# Refining a minibinder against archaeal ribonuclease P protein component 2

The binder covered a surface of archaeal ribonuclease P protein component 2 made of helices, strands and the loops beside them. This surface mixed hydrophobic side chains with acidic and basic ones, and offered backbone groups for hydrogen bonding. The binder, a helical protein of 74 residues, met it with its first two helices.

Target sequence: MKPMLPTLKEKKRYIVFEIISDEKISSILAKKTISDDCLKFLGELGVSRSGLMIISDQFKDNIGIVKANNKYVDEVKTALSLIKKIDNKKVIVNTIGVSGTLKKAKIKFIEKMEAK

Starting binder sequence: MSEKDREKSLDRIIKIVIEYLREQLDFFEDDPKKRKVVLNNLIKLIKFLQKLRGGPNSKLLDQLLKTLKKLLKQ

Every structure and binding outcome described here was computed, and none was measured. Each candidate was made from the current lead, the best design up to that point, and was compared with it.

## 1. Phenylalanine 48 to isoleucine

The first candidate changed phenylalanine 48 to isoleucine in the binder's second helix, where the ring had rested against the target's Asp74 and Glu75. Predicted binding improved, and the candidate became the current lead.

Ile48 lay against the target's Asp74 and Lys77. The binder's Lys51 gained a salt bridge to target Asp74, and its Lys44 a hydrogen bond to target Asn94. Removing a bulky ring from this charged patch may have let the polar neighbors reach their partners.

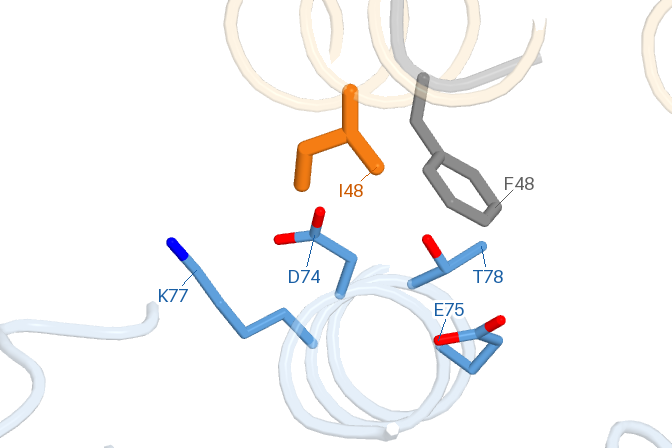
Phenylalanine 48 to isoleucine, with the old side chain in gray, the new one in orange, and the target's Asp74, Glu75, Lys77 and Thr78 in blue. Here and below, any dashes link polar atoms that lie close in one sampled model; the discussion ignores those that don't recur across predictions.

## 2. Lysine 70 to glutamate

In the binder's third helix, Lys70 had no lasting contact with the target. Following the substitution of lysine 70 to glutamate, the binder was expected to bind about as tightly as the current lead, which was retained.

Glu70 also stayed clear of the target, probably too far away for the reversed charge to matter.

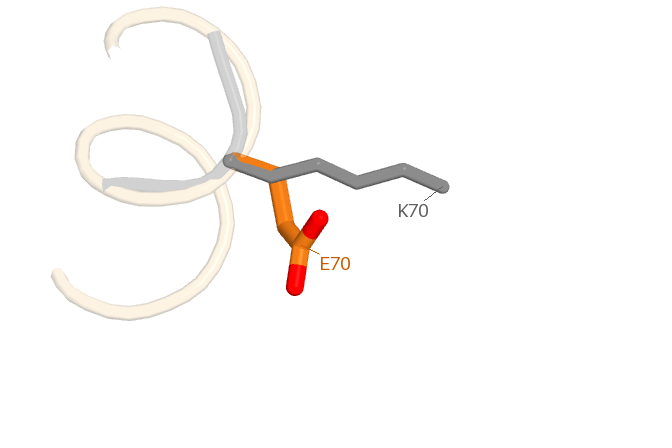
Lysine 70 to glutamate, with no target residue near enough to be drawn.

## 3. Glutamine 24 to lysine

The binder's Gln24, in the first helix, formed a hydrogen bond with the backbone of target Val91. Changing glutamine 24 to lysine decreased the predicted affinity, and the substitution was dropped.

The complex could not be modelled reliably, so the new contacts were unknown. Lysine may have fitted poorly where a neutral amide had sat, especially with the target's positively charged Lys84 and Lys90 nearby.

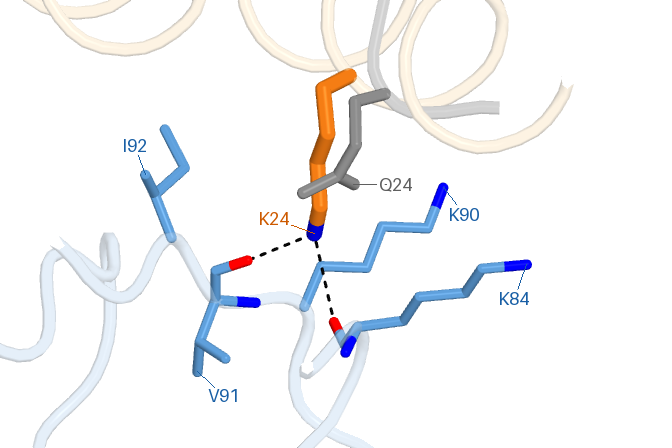
Glutamine 24 to lysine, near the target's Lys84, Lys90, Val91 and Ile92.

## 4. Glutamate 23 to phenylalanine and phenylalanine 27 to tyrosine

This candidate changed glutamate 23 to phenylalanine and phenylalanine 27 to tyrosine, both in the binder's first helix. Glu23 had lain against target Lys84 and formed a salt bridge with it, while Phe27 had leaned on target Lys90. The modelled hold on the target became far looser, and the current lead stood.

No dependable placement of the binder emerged. Phenylalanine could not have kept the salt bridge, and both new side chains were larger, but neither substitution could be blamed individually.

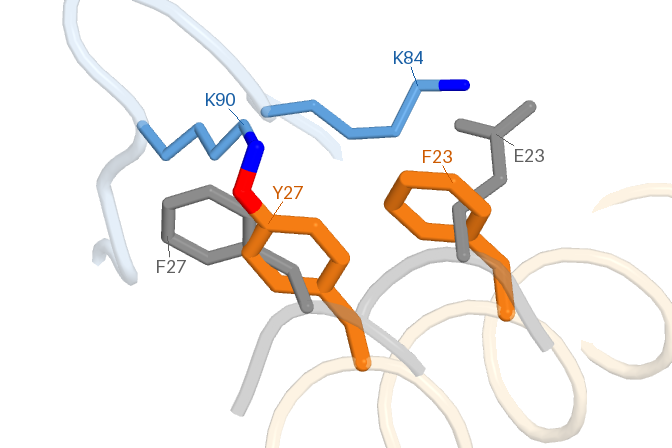
Glutamate 23 to phenylalanine and phenylalanine 27 to tyrosine, beside the target's Lys84 and Lys90.

## 5. Phenylalanine 27 to threonine

The next substitution, phenylalanine 27 to threonine, replaced the binder's ring next to target Lys90. The model indicated a stronger interface, and this candidate became the current lead.

Thr27 still touched target Lys90, so the contacts did not explain the gain. A small polar side chain may simply have suited this charged loop better than an aromatic one.

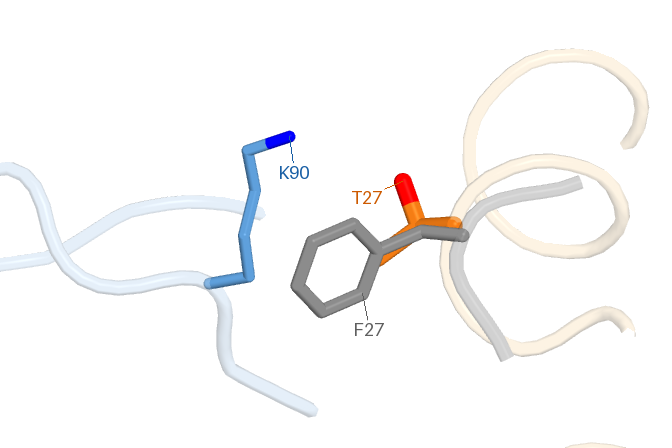
Phenylalanine 27 to threonine, beside the target's Lys90.

## 6. Glutamine 24 to asparagine

Changing glutamine 24 to asparagine shortened the binder side chain that reached the backbone of target Val91. The variant was predicted to be far less able to bind, and it was set aside.

Again the binder's position was too uncertain for contacts to be read. Asparagine kept the amide but lacked a methylene group, whereas lysine had offered length without the amide. Together, the two results suggested that the site needed both glutamine's reach and its neutral polar tip.

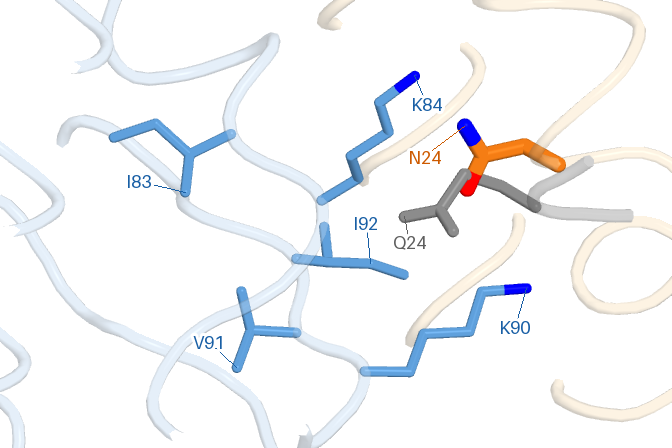
Glutamine 24 to asparagine, near the target's Ile83, Lys84, Lys90, Val91 and Ile92.

## 7. Leucine 45 to isoleucine and leucine 52 to arginine

This candidate combined leucine 45 to isoleucine with leucine 52 to arginine. The binder's Leu45, in the second helix, had nestled against target Thr78 and Leu82, while Leu52, in the following loop, had only grazed target Asp74. Computed binding improved, and both substitutions were carried forward.

Ile45 kept the old partners and added target Ser81, and Arg52 formed a salt bridge with target Glu75. The binder's Asn41 no longer rested on target Asn94. Either the broader packing or the new charge pair could have produced the gain.

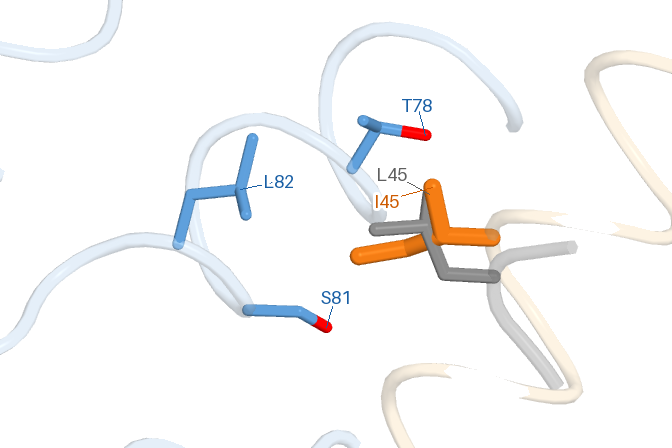
Leucine 45 to isoleucine, against the target's Thr78, Ser81 and Leu82.

## 8. Serine 9 to glutamate and isoleucine 16 to leucine

In the binder's first helix, Ser9 had no persistent target contact, and Ile16 sat against target Leu82. After changing serine 9 to glutamate and isoleucine 16 to leucine, the binder was expected to bind more tightly, making it the current lead.

Glu9 remained out of contact, Leu16 turned to target Phe41, and the binder's Tyr20 gained packing against target Ser81. Leucine's shape may have suited the hydrophobic patch, and both new residues generally favor helices, but their contributions were not separated.

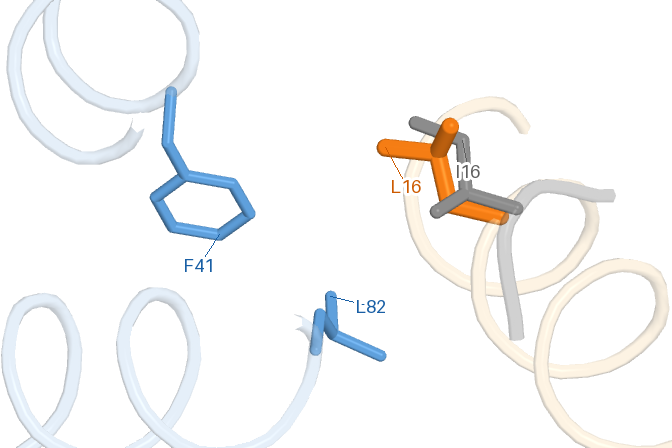
Isoleucine 16 to leucine, beside the target's Phe41 and Leu82.

## 9. Leucine 16 to glutamate and isoleucine 45 to methionine

The binder's Leu16 rested on target Phe41, and its Ile45 on target Thr78, Ser81 and Leu82. Changing leucine 16 to glutamate and isoleucine 45 to methionine lowered the predicted affinity, so neither was kept.

Met45 preserved the same partners, whereas Glu16 only brushed target Phe41 and Leu82. Placing a charge against these hydrophobic residues was the likelier cause, although methionine could also have contributed.

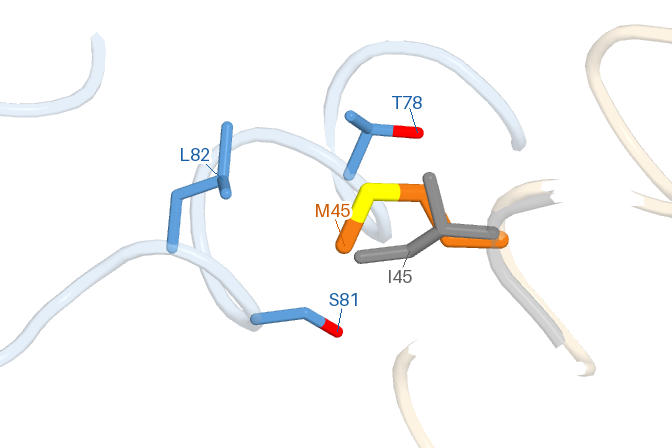
Isoleucine 45 to methionine, against the target's Thr78, Ser81 and Leu82.

## 10. Phenylalanine 28 to methionine

Changing phenylalanine 28 to methionine replaced a ring in the binder's first helix that lay on target Ile92. The computed hold on the target loosened, and the current lead was retained.

Met28 left target Ile92 and made only a glancing contact with Lys90. The binder's Tyr20 lost its hydrogen bond and packing with target Ser81, and its Gln24 lost the bond to target Val91. New contacts from binder Thr27 to target Lys90 and from binder Asn41 to target Ser81 evidently did not compensate. A rigid ring may have helped seat this end of the helix.

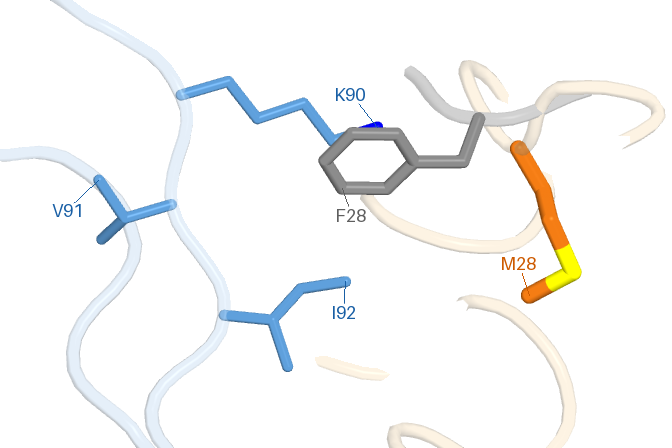
Phenylalanine 28 to methionine, near the target's Lys90, Val91 and Ile92.

## 11. Tyrosine 20 to proline and isoleucine 45 to leucine

This candidate paired tyrosine 20 to proline with isoleucine 45 to leucine. The binder's Tyr20, midway along the first helix, had touched target Ser81, Leu82 and Lys84 and hydrogen bonded to the Ser81 backbone. Its Ile45 had covered target Thr78, Ser81 and Leu82. The model indicated a far weaker interface, and the pair was discarded.

Pro20 reached only target Leu82, and Leu45 only target Thr78. The binder's Val17 picked up both of those residues, but its Ile13 left target Phe41 and its Glu23 stopped packing against target Lys84. Proline lacks the backbone hydrogen that a helix needs, and earlier leads had tolerated Leu45, so proline was the main suspect, though untested alone.

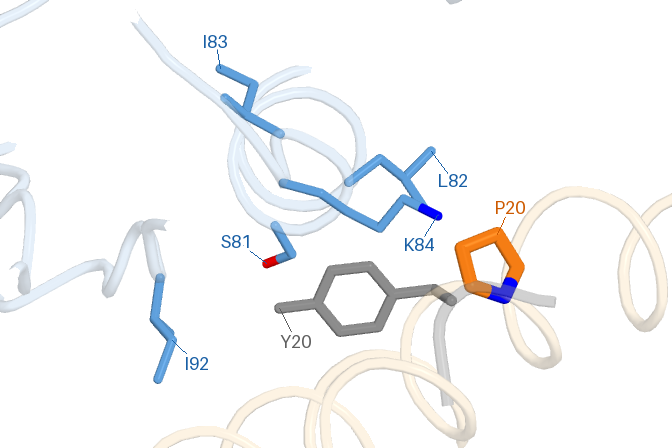
Tyrosine 20 to proline, near the target's Ser81, Leu82, Ile83, Lys84 and Ile92.

## 12. Asparagine 40 to arginine and leucine 49 to tyrosine

Neither Asn40 nor Leu49, both in the binder's second helix, touched the target consistently. Changing asparagine 40 to arginine and leucine 49 to tyrosine was predicted to leave the binder better able to bind, and the candidate became the current lead.

Arg40 stayed out of contact, while Tyr49 reached target Thr78. The binder's Arg12 settled against target Phe41, and its Leu16 added target Leu82. In exchange, binder Tyr20 stopped packing on target Ser81, binder Val37 left target Asn94, and binder Glu9 approached the like-charged target Glu75. The larger tyrosine plausibly extended the packed surface, but a role for arginine could not be excluded.

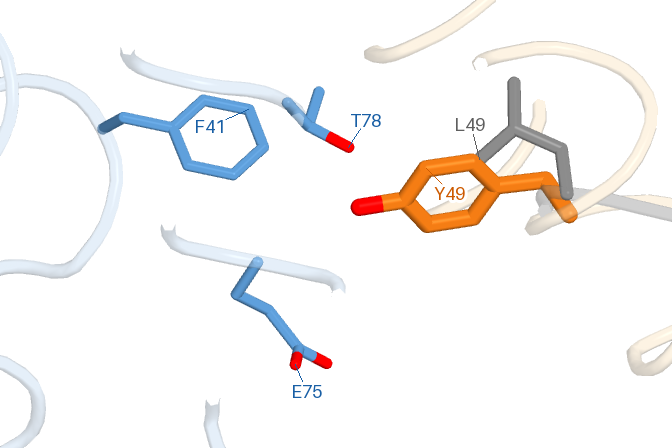
Leucine 49 to tyrosine, near the target's Phe41, Glu75 and Thr78.

## 13. Tyrosine 20 to phenylalanine and phenylalanine 28 to tyrosine

This candidate changed tyrosine 20 to phenylalanine and phenylalanine 28 to tyrosine. The binder's Tyr20 had bonded to the backbone of target Ser81 and rested on Leu82 and Lys84, while its Phe28 had touched target Lys90 and Ile92. Predicted binding was essentially unchanged, and the current lead stayed.

Phe20 kept the packing without the hydrogen bond, and Tyr28 retained only target Ile92. The binder's Gln24 lost its contacts with target Lys84 and Val91. The rings preserved at both positions may have been enough to hold the helix in place.

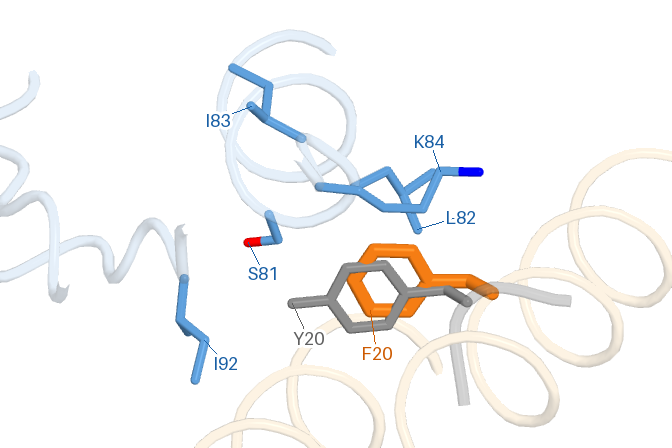
Tyrosine 20 to phenylalanine, near the target's Ser81, Leu82, Ile83, Lys84 and Ile92.

## 14. Tyrosine 20 to phenylalanine

Here tyrosine 20 to phenylalanine was made alone, removing the binder hydroxyl that bonded to target Ser81. The binder was expected to bind about as tightly as the current lead, and the substitution was not adopted.

Phe20 still lay on target Leu82 and Lys84. The binder's Gln24 again lost target Lys84 and Val91, and its Phe28 lost target Lys90. The ring therefore seemed to matter more than the hydroxyl. Because Gln24's hydrogen bond also vanished at no clear cost, that bond alone could not explain the earlier sensitivity of position 24.

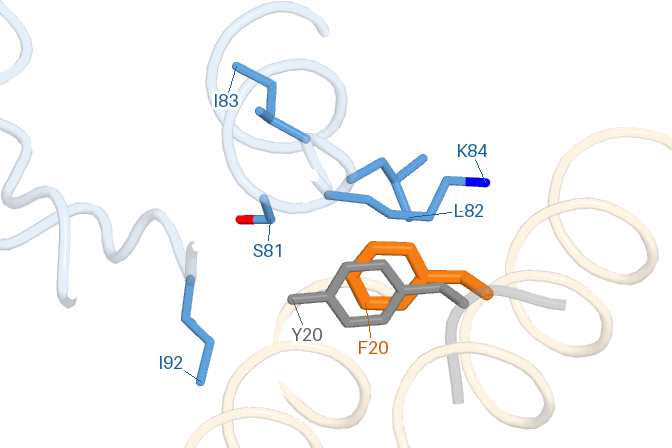
Tyrosine 20 to phenylalanine as a single substitution, near the target's Ser81, Leu82, Ile83, Lys84 and Ile92.

## 15. Aspartate 5 to glutamate

Near the start of the binder's first helix, Asp5 made no stable target contact. Changing aspartate 5 to glutamate left the computed affinity about the same, and the current lead was kept.

Glu5 did not engage the target either, as might be expected of a conservative substitution outside the interface.

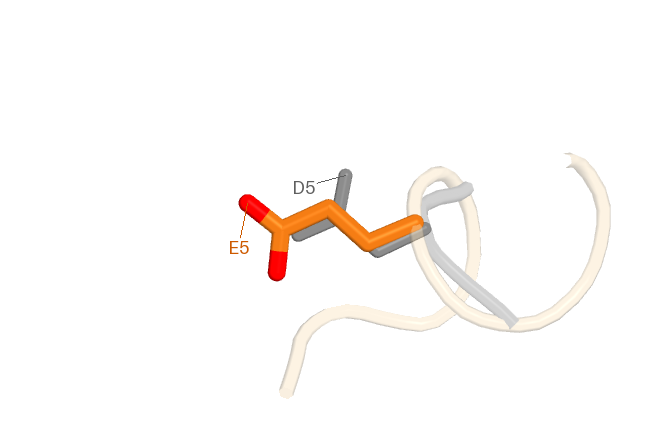
Aspartate 5 to glutamate, with no target residue within drawing range.

## 16. Lysine 34 to leucine

Changing lysine 34 to leucine replaced a residue in the binder's second helix that lay across target Ile20 and Ile92 and formed a salt bridge with target Asp22. The predicted hold was neither clearly tighter nor looser, so the current lead remained.

Leu34 touched only target Ile92. The binder's Val37 also lost target Ile20, and its Phe28 lost target Lys90. The contacts did not explain why these losses cost so little, though salt bridges exposed to water often contribute only modestly.

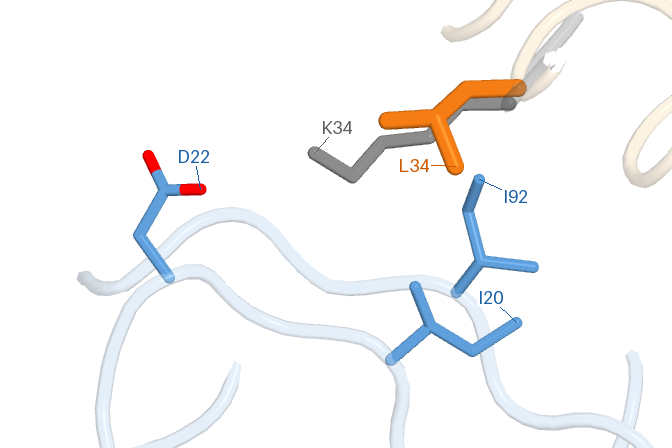
Lysine 34 to leucine, near the target's Ile20, Asp22 and Ile92.

## What the target wanted from a binder

The best design was candidate 12. It carried Glu9, Leu16, Thr27, Arg40, Ile45, Ile48, Tyr49 and Arg52, had a confidently modelled interface, and was predicted to bind far better than the starting binder.

Final binder sequence: MSEKDREKELDRIIKLVIEYLREQLDTFEDDPKKRKVVLRNLIKIIKIYQKRRGGPNSKLLDQLLKTLKKLLKQ

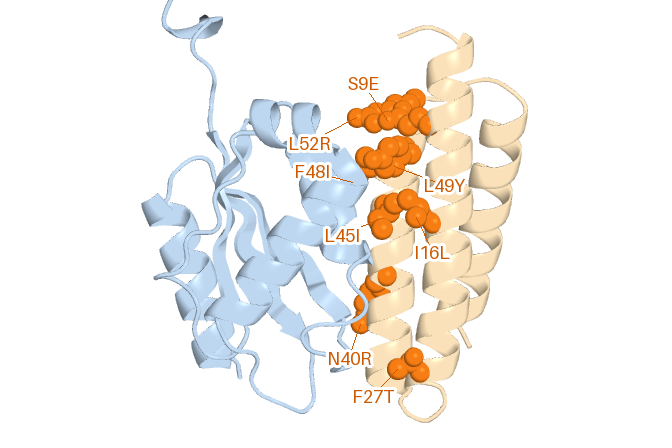
The whole final complex, with the target in pale blue, the binder in pale orange, and the side chains that differ from the start as orange spheres.

The predictions favored hydrophobic packing over the target's Phe41, Thr78 and Leu82, supplied by the binder's Ile13, Leu16, Ile45 and Tyr49, although the gains at positions 16, 45 and 49 all came in paired substitutions. They favored aromatic rings at binder positions 20 and 28, facing target Leu82 and Ile92 respectively, with the hydroxyl apparently optional. The binder's Val37 and Val38 also covered target Ile92, while its Asn41 and Lys44 hydrogen bonded to the adjoining strand.

Around the charged edges, the predictions favored glutamine at binder position 24 and smaller side chains than phenylalanine at 27 and 48, namely threonine and isoleucine. The best design also matched charges, pairing binder Glu23 with target Lys84, and binder Lys51 and Arg52 with target Asp74 and Glu75.

The substitutions to avoid, by these predictions, were lysine or asparagine at binder position 24 and methionine at 28. Paired substitutions also cautioned against a charge at 16, proline at 20, and a bulky ring in place of the acid at 23.